Supplementary note: sequential mutation of a helical minibinder against a bacterial PIN domain-containing protein

The target is a PIN domain-containing protein from Bacteria, and the sequence shown may be one domain of it. PIN domains are best known as metal-dependent nucleases.

Target sequence: MILCDAGVLLCLVDRTQSQHNAYKNAVLRLETPLLTTWSCLTEAMYLALHRGGWQMQKQLGQLLLDKLLVVYDIQESDYSRLLALMEQYRDRPMDLADATLVLVAEKTGYRQILTIDSDFLFYRITNKESFDIIQV

The site combines a helical stretch (H20, N21, K24, N25, V27, L28, R29), the adjoining loop E31-T32-P33, the strand residues L35, V70 and V71, and nearby loop residues including M1, R15, K67, L68, Y72, D73, Q75 and Y110. It is therefore a mixture of nonpolar surface and charges of both signs.

The binder is a 78-residue minibinder, and this is the first reference:

Starting design: NEEEELSADERQMLRLREAEDNVFDAFMRFAKLVLEELEEYAEEAEDEDDEDEDASDLFDWLLDMLKAMAERAKKRKQ

Here is the predicted structure of the unmutated complex.
């Protein structure tokens, strides 16, 4: 599966984004579902509502209903690691959404990510491996 | 018969694996939405500052990819 942040989720449903078609093409080429977290989805839904109202929210929700987009369930046992990640990167800072994506990579072994956030060049998985940032 | 209860993490990995194994239908529905959107672009975009060259290439590539996916589905089924 390919990890996906809020910026890419918005880009997939907002036709006014300059990279809208590029990210749709990338998703079609990858032939695998996108994996995100509730933190990322919450941010994307907020942005979708403010940019395109219900119709854009509906399109984002349709990705979930169609099972192209899957949400990783953060467990209570993950909370201490999330806080450790945000502490480690506190000087950038690291928001919760980014921390959850790093955690998911650590827990699943998926290293490929669709993101427009250059901070993923800087983050490390289990404090050693880099993300494989998919170029569009 | 011994029953090993799966941990929450193990159930999650099985769920993610199932999503990967069942991606074909999700992919086909997404491809259909992309085609519908490109047709809307073609109707709306009479203006040359759009990504009309990229949109046309994406449409052609999408058709070719749908053909390739259909051929792979035939091979997978025997």
């Amino acid at each position: 599966m390919i990890l996906c942040d809020a910026g890419v989720l918005l880009c997939l449903v907002d036709r006014t984004q300059s990279q809208h078609n590029a990210y749709k093409n990338a998703v079609l080429r990858l032939e695998t579902p996108l994996l995100t977290t509730w933190s990322c989805l919450t941010e994307a839904m907020y942005l979708a509502l403010h940019r395109g109202g219900w119709q854009m929210q509906k399109q984002l929700g349709q990705l979930l209903l169609d099972k192209l987009l899957v949400v990783y369930d953060i467990q209570e046992s993950d909370y201490s690691r999330l806080l450790a990640l945000m502490e480690q990167y506190r000087d950038r800072p690291m928001d919760l959404a980014d921390a959850t994506l790093v955690l998911v990579a650590e827990k699943t072994g998926y290293r490929q990510i669709l993101t427009i956030d250059s901070d993923f060049l800087f983050y490390r998985i289990t404090n050693k491996e880099s993300f494989d940032i998919i170029q569009v | 018969n011994e029953e090993e209860e799966l941990s929450a993490d193990e159930r999650q990995m099985l769920r993610l694996r199932e999503a990967e194994d069942n991606v074909f239908d999700a992919f086909m529905r997404f491809a259909k939405l992309v085609l519908e959107e490109l047709e809307e672009y073609a109707e709306e975009a009479e203006d040359e500052d759009d990504e009309d060259e990229d949109a046309s290439d994406l449409f052609d590539w999408l058709l070719d990819m749908l053909k390739a996916m259909a051929e792979r589905a035939k091979k997978r089924k025997q």

Helix 1 supplies most of its contacts. Helix 2 adds L58, W61, L62, M65 and R72 near the target's N21, N25, L28, R29 and E31. All structures here are computed, and every effect on binding comes from a prediction model, not from a laboratory test. Each trial is compared with the reference current at that point.

Trial 1. L16->I/F27->L/E37->D/E51->V is predicted to leave the complex about as stable as before, and the reference is kept. The first three positions are on helix 1, the last on helix 2. I16 still lies against the target's M1 and L35 but exchanges Y72 for Y110. L27 keeps E31 and swaps L28 for V27 and L68. D37 retains the salt bridge with K24 but loses H20 and R15, while position 51 touches nothing steadily in either form. The replacements largely preserve side-chain character, which may be why little changes.

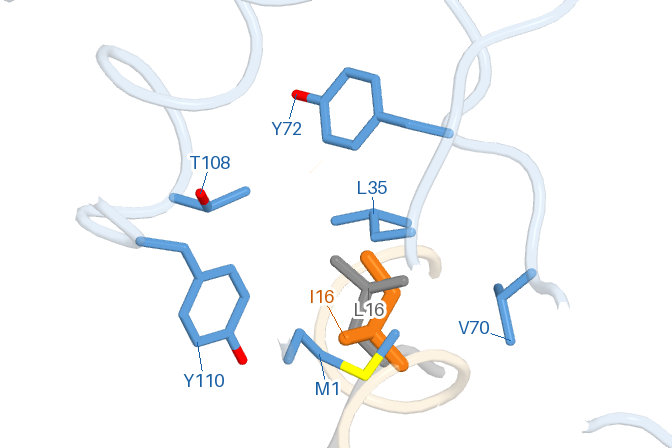
Close-up of L16->I near the target's M1, L35, Y72 and Y110, with the old side chain in gray, the new one in orange and the target's residues in blue. Here and below, any dashes link polar atoms that lie close in one sampled model; the text follows the consensus of the predictions, so the two can differ.

Trial 2. With Q12->N/Y41->E on helix 1 and M65->R on helix 2, predicted binding is weaker, so the reference stands. Q12 had rested against the target's Y72 and D73 and hydrogen-bonded to the D73 backbone; Y41 had covered R15, and M65 had covered L28. The model does not settle on a clear arrangement for the variant, so its new contacts cannot be read and the cause stays open.

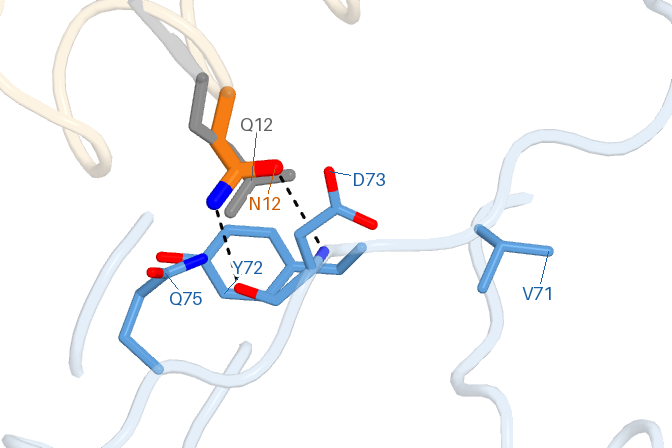
Close-up of Q12->N near the target's V71, Y72, D73 and Q75.

Trial 3. Q12->L/Y41->K/E44->M, all on helix 1, is predicted to destabilize the complex strongly; the reference is unchanged. E44 had formed a salt bridge with the target's R15, Y41 had lain over the same arginine, and Q12 had bonded to the D73 backbone. The new pose is unresolved. A plausible cost is that leucine, being nonpolar, cannot replace the hydrogen bond made by Q12.

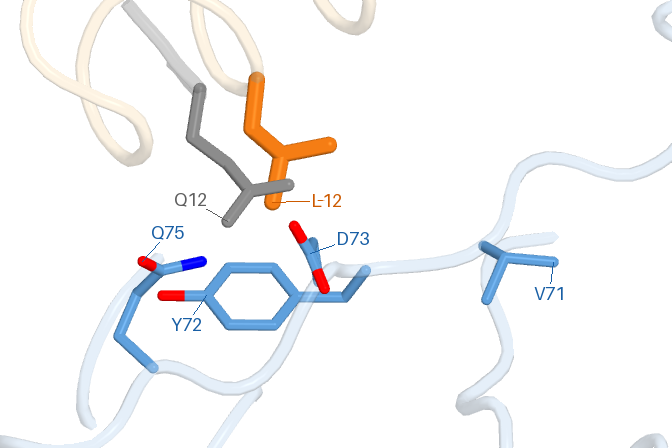
Close-up of Q12->L near the target's V71, Y72, D73 and Q75.

Trial 4. For F27->N/A31->M on helix 1 and R72->F on helix 2, predicted affinity falls steeply, and the reference remains. F27 had sat against the target's L28 and E31, A31 had only grazed L28, and R72 had paired with E31. No reliable pose emerges. Inference points to N27, a small polar group where a large aromatic one had met the target, though the other two mutations may share the blame.

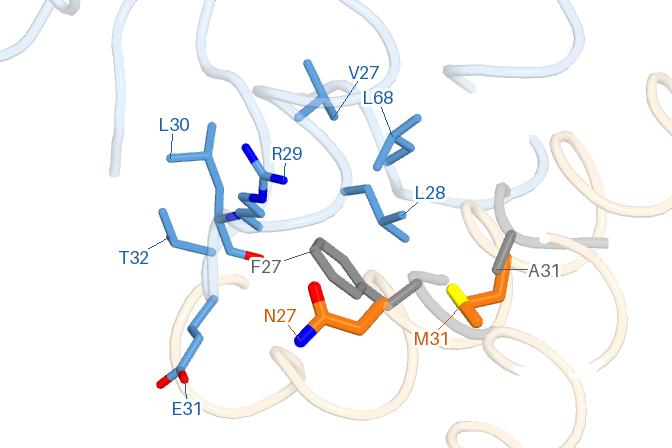
Close-up of F27->N and A31->M near the target's V27, L28, E31 and L68.

Trial 5. D9->Y/L16->W/R29->I, again on helix 1, is expected to hurt binding badly, leaving the reference in place. D9 had a salt bridge with the target's K107 despite the like charge of D78 nearby, L16 had filled a space beside M1, L35 and Y72, and R29 had paired with D66. The variant's pose is unclear. Neither Y9 nor I29 carries a charge, so both salt bridges are probably lost.

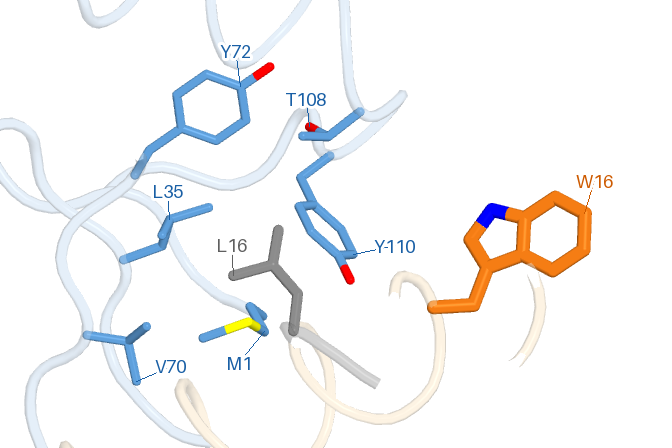
Close-up of L16->W, with the variant laid onto the earlier design's pose, near the target's M1, L35, Y72 and Y110.

Trial 6. E20->R/V23->E/L33->V on helix 1, together with L58->M on helix 2, is predicted to destabilize the complex by a wide margin. The reference holds. E20 had hydrogen-bonded to the target's Y110 and the M1 backbone, V23 had covered E31, T32 and P33, L33 had made slight contact with D66, and L58 had rested on N21 and N25. The new contacts cannot be trusted, but E23 would put a negative charge near the target's own E31, a likely source of repulsion.

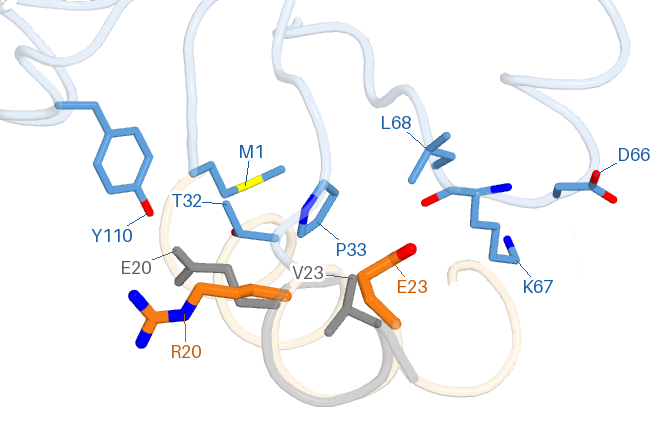
Close-up of E20->R and V23->E near the target's M1, T32, P33 and Y110.

Trial 7. The helix 1 set A8->G/V23->A/V34->F/Y41->E is predicted to stabilize the complex, and it becomes the reference. G8 forms a hydrogen bond from its own backbone to the target's Q75, where A8 had made side-chain contact. A23 narrows its contact to P33, F34 adds N21 to K24 and L28, and E41 touches R15 and N21 only lightly. Nearby, E37 gains a salt bridge with the target's R15 as E44 loses one. The larger aromatic F34 may account for part of the gain, but the four mutations are not separated.

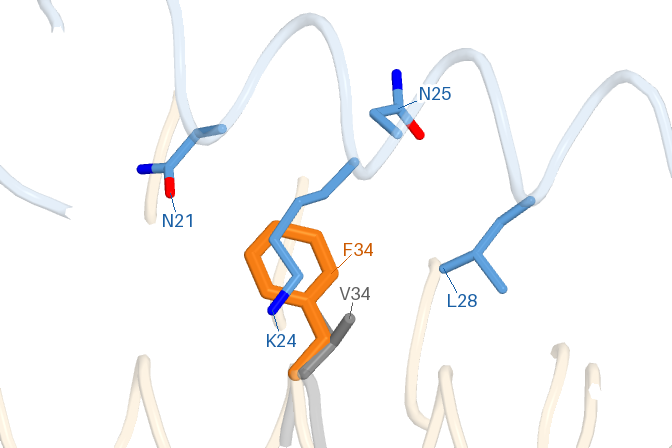
Close-up of V34->F near the target's N21, K24, N25 and L28.

Trial 8. When Q12->M/E37->R on helix 1 joins R72->K on helix 2, predicted binding is far weaker, and the trial 7 design remains the reference. E37 had held the target's R15 and K24 through salt bridges and H20 through a hydrogen bond; R72 had only a light contact with E31. The variant gives no dependable pose. R37 would face two positive target residues, so charge repulsion is a reasonable inference.

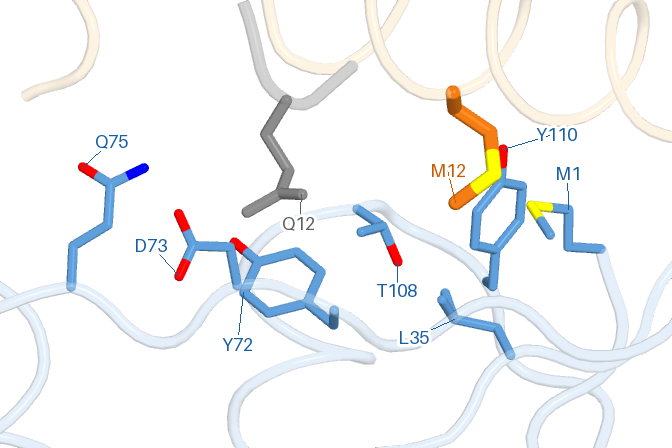
Close-up of Q12->M, with the variant laid onto the earlier design's pose, near the target's M1, Y72, D73 and Q75.

Trial 9. M13->Q/A26->L/E37->Y/L38->Y, all on helix 1, is predicted to lower affinity greatly; the reference is retained. The binder shifts on the target. Q13 drops the former contact with T108, L26 moves from L68 to L30 and the E31-P33 loop, Y37 now meets V13 and R15, and Y38 reaches R15, K24 and H20. Despite these new contacts, Y37 cannot replace the salt bridges of E37, which may explain some of the loss.

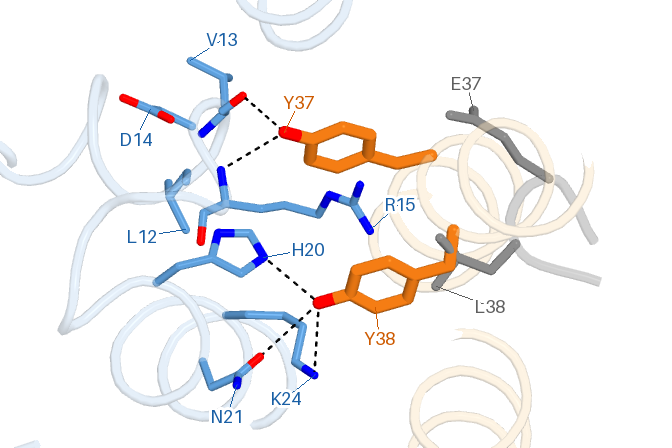
Close-up of E37->Y and L38->Y, with the old binder laid onto the new pose, near the target's V13, R15, H20 and K24.

Trial 10. G8->K/D9->R/Q12->M on helix 1 with L58->V on helix 2 is expected to hurt binding severely, so the reference does not move. K8 lies against the target's Q75, M12 keeps Y72 and D73 but loses the hydrogen bond to the D73 backbone, and V58 retains only a faint contact with N25. R9 now sits near K107 with the same charge, where D9 had formed a salt bridge. That reversal is a probable contributor.

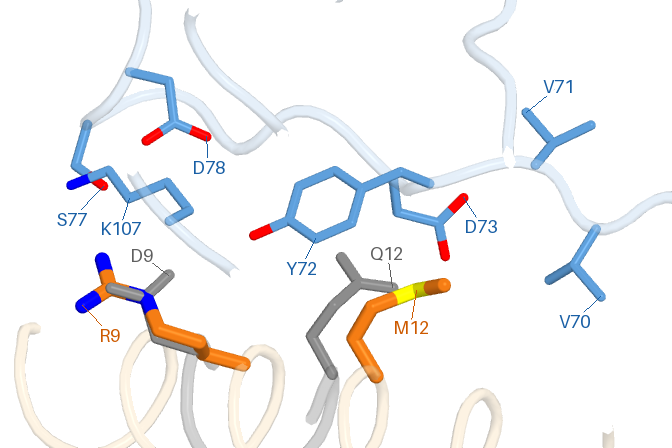
Close-up of D9->R and Q12->M near the target's Y72, D73, D78 and K107.

Trial 11. G8->Q/E20->I on helix 1 and L62->I on helix 2 is predicted to destabilize the complex heavily, and the reference carries on. Before the change, the G8 backbone had bonded to the target's Q75, E20 had bonded to Y110 and the M1 backbone, and L62 had brushed L28. I20 cannot hydrogen-bond through its side chain, but with the pose unresolved the contacts do not show which mutation matters most.

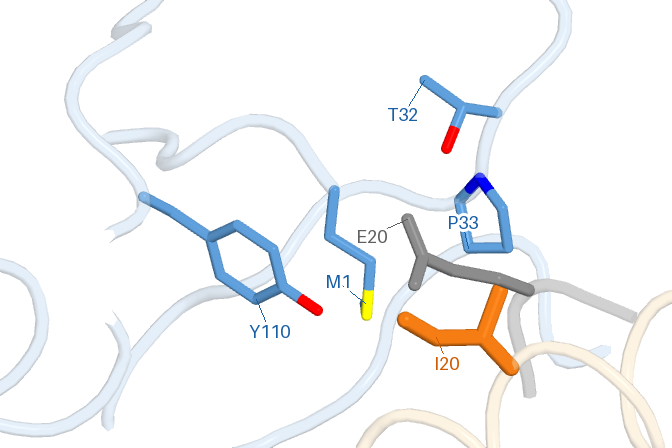
Close-up of E20->I near the target's M1, T32, P33 and Y110.

Trial 12. Under E20->Q/A26->V/F27->M on helix 1 and M65->W on helix 2, predicted affinity falls, though less drastically than in trial 11; the reference stays. Q20 keeps M1 and Y110 but not the bond to the M1 backbone. V26 moves from the target's L68 to K67, and M27 covers less of the E31-P33 loop than F27 did. W65 adds a hydrogen bond to the L28 backbone. Elsewhere the binder's R29 loses its salt bridge with D66, a loss of charge pairing that may outweigh the gain at W65.

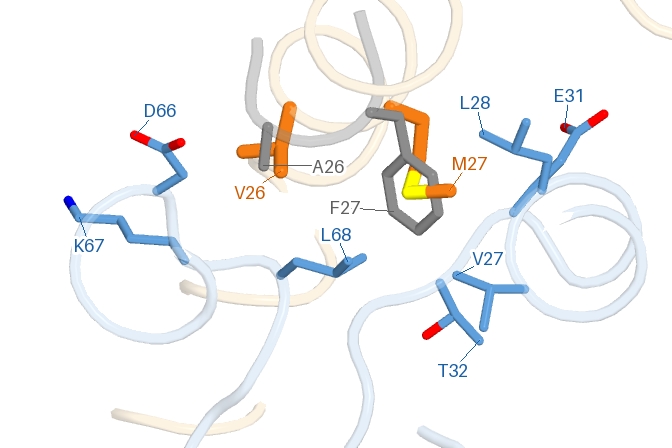
Close-up of F27->M and A26->V near the target's L28, E31, K67 and L68.

Trial 13. Q12->N/L16->I on helix 1 plus L62->V on helix 2 is predicted to strengthen binding, and this design becomes the reference. N12 reproduces the contacts of Q12 with the target's Y72 and D73, including the hydrogen bond to the D73 backbone. I16 keeps M1, L35 and Y72, and V62 contacts L28 more firmly than L62 did. E18 also gains a salt bridge with K67, while E20 loses its hydrogen bonds. Asparagine probably substitutes well because it has the same amide group; the separate contributions are unknown.

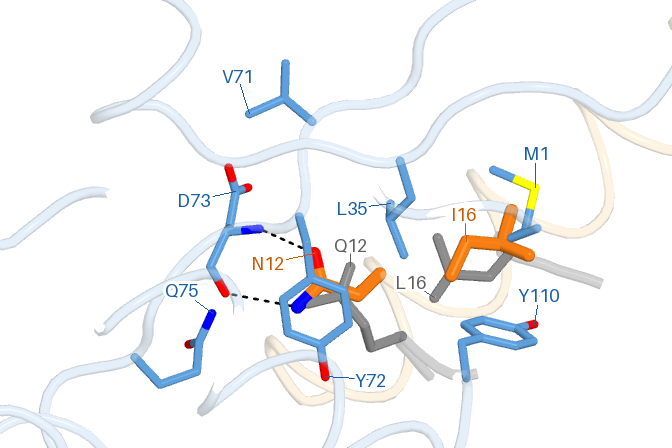
Close-up of L16->I and Q12->N near the target's M1, L35, Y72 and D73.

Trial 14. Three helix 1 mutations, F24->Y/F27->Y/E40->R, are predicted to weaken binding, so the trial 13 design stays the reference. Y27 keeps most of the nonpolar contacts of F27 and adds hydrogen bonds to the backbones of the target's V27 and T32, but it loses P33. Y24 gives up a slight contact with E31. R40 no longer engages the target's R15, with which E40 had formed a salt bridge; their matching positive charges offer a simple explanation.

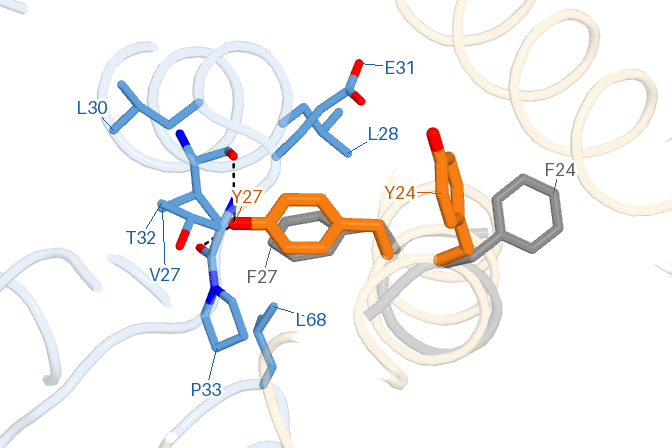
Close-up of F27->Y and F24->Y near the target's V27, L28, T32 and P33.

Trial 15. I16->H/A23->L/F34->Y on helix 1 is predicted to destabilize the complex by a large amount, and the reference persists. H16 still meets the target's M1 and L35 but loses Y72. L23 extends from P33 to E31 and T32, and Y34 gains hydrogen bonds to N21 and N25. More contacts at two positions thus accompany a worse prediction. The polar histidine is probably a poorer match than isoleucine for this largely nonpolar patch.

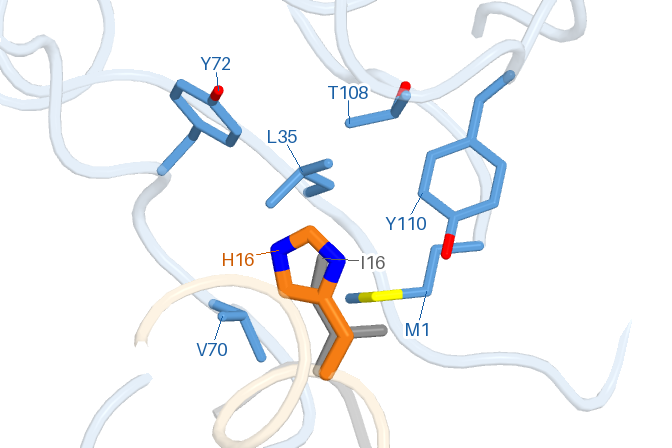
Close-up of I16->H near the target's M1, L35, Y72 and Y110.

Trial 16. N12->F/R15->E/I16->E on helix 1, with L58->F on helix 2, makes predicted binding much weaker; the reference is unaltered. N12 had bonded to the target's D73 backbone, the binder's R15 had formed a salt bridge with D73, I16 had covered M1, L35 and Y72, and L58 had rested on N21 and N25. The variant's pose is not resolved. Placing the charged E16 beside mainly nonpolar residues is a likely penalty.

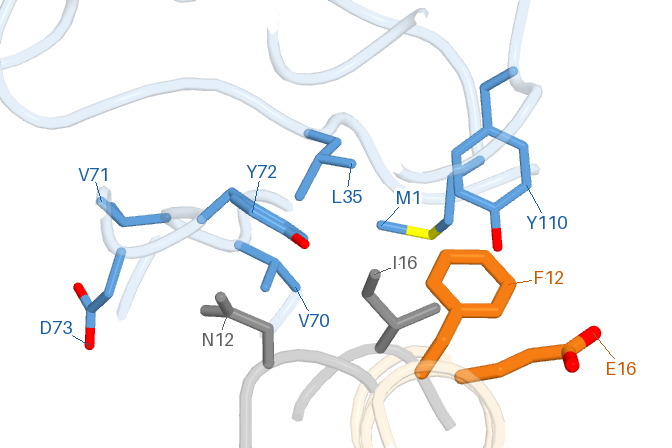
Close-up of N12->F and I16->E, with the variant laid onto the earlier design's pose, near the target's M1, L35, Y72 and D73.

Trial 17. N12->L/A19->M/F27->K, on helix 1, is expected to hurt binding greatly, with no change of reference. A19 had touched the target's P33, while F27 had spanned V27, L28, the E31-P33 loop and L68. Here too the model finds no settled pose. K27 replaces a broad aromatic surface with a charged chain, a poor match for the nonpolar part of this area.

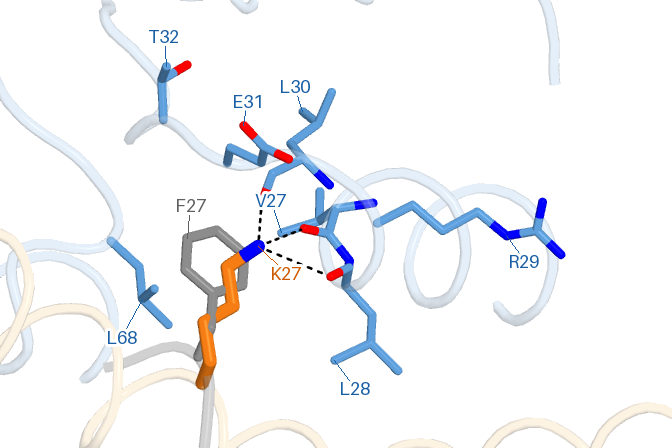
Close-up of F27->K near the target's V27, L28, E31 and L68.

Trial 18. D9->E/R15->H/I16->L/A23->L on helix 1 is predicted to lower affinity sharply, and the reference is kept. E9 preserves the salt bridge with the target's K107. H15 loses the one with D73 and only skims V70, L16 trades Y72 for Y110, and L23 reaches E31 and T32 as well as P33. E37 also loses its salt bridge with the target's R15. These mixed changes do not single out a cause.

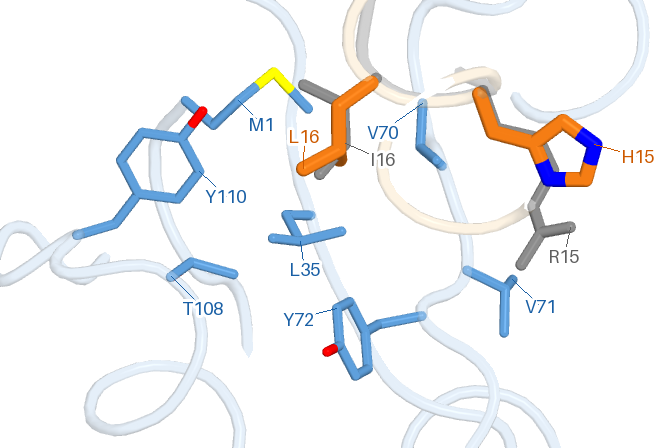
Close-up of I16->L and R15->H near the target's M1, L35, V70 and Y72.

Trial 19. R15->D on helix 1, E46->G in the loop and M65->R on helix 2 are together predicted to stabilize the complex, and the result becomes the reference. D15 gives up the salt bridge with the target's D73 and only lightly meets V70; position 46 has no steady contact before or after. R65 keeps L28, adds R29, hydrogen-bonds to the backbones of both and forms a salt bridge with E31. That opposite-charge pairing is the clearest candidate for the gain, though it is not isolated.

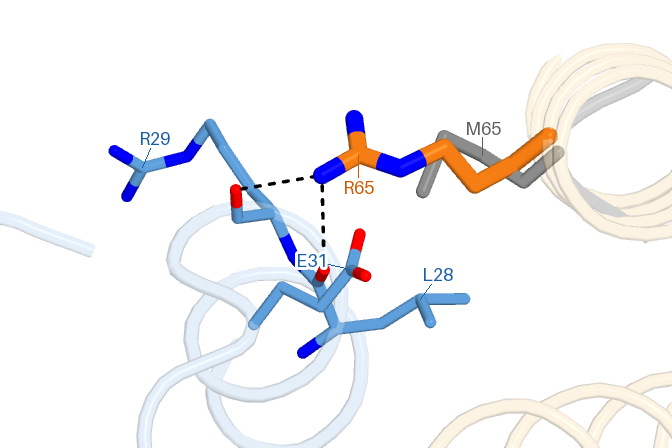
Close-up of M65->R near the target's L28, R29 and E31.

The trial 19 design is the overall best, and its predicted binding is far stronger than that of the starting design.

Final design: NEEEELSGDERNMLDIREAEDNAFDAFMRFAKLFLEELEEEAEEAGDEDDEDEDASDLFDWVLDRLKAMAERAKKRKQ

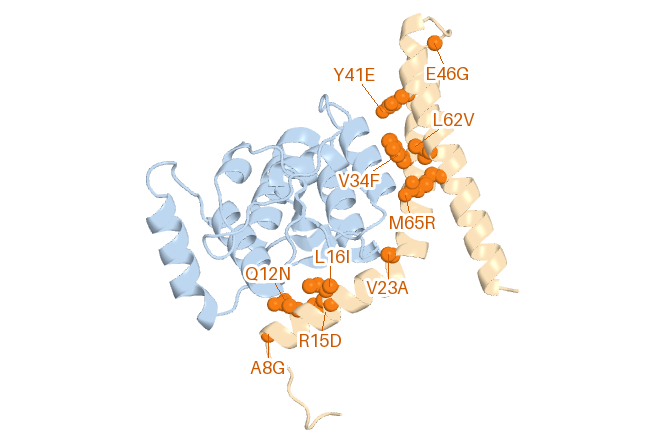
The whole final complex, with the target in pale blue, the binder in pale orange and the side chains that differ from the start as orange spheres.

What this target wants from a binder, as far as the predictions favor it, is a nonpolar core on helix 1 framed by well-placed charges. F27 is central: it reaches the target's V27, L28, the E31-P33 loop and L68. Leucine there appears in a set that comes out level, whereas sets with asparagine, lysine, methionine or tyrosine all do worse. Position 16 favors isoleucine against M1 and L35; tryptophan, histidine and glutamate appear only in much weaker sets. Position 34 favors phenylalanine, and position 23 favors small alanine beside P33, since both sets with leucine there fall far behind despite added contacts.

Position 12 needs a side chain that can hydrogen-bond to the D73 backbone. Asparagine does this in the final design, while leucine, methionine and phenylalanine feature only in sets that fare far worse. Acidic residues suit the positive target residues: D9 for K107, E18 for K67, E37 for R15 and K24, and E40 for R15. Basic residues suit the acidic ones: R29 for D66, and R65 and R72 for E31. Reversing the charge at positions 9, 37 or 40 accompanies weaker predictions every time. On helix 2, L58 and V62 complete the nonpolar contacts with the target's helix.

Some doubt remains. Nearly all these mutations came in groups, so the lessons are associations, not isolated effects. Q12->N, Y41->E and M65->R fail together in trial 2, yet all three are present in the final design, so context matters. Position 15 gives no simple charge rule, because aspartate belongs to an improved set and glutamate to a much weaker one. The safest course is to keep the nonpolar core and the charge pairs, avoid like charges and bulky replacements in the core, and not treat a larger number of contacts as proof of better binding.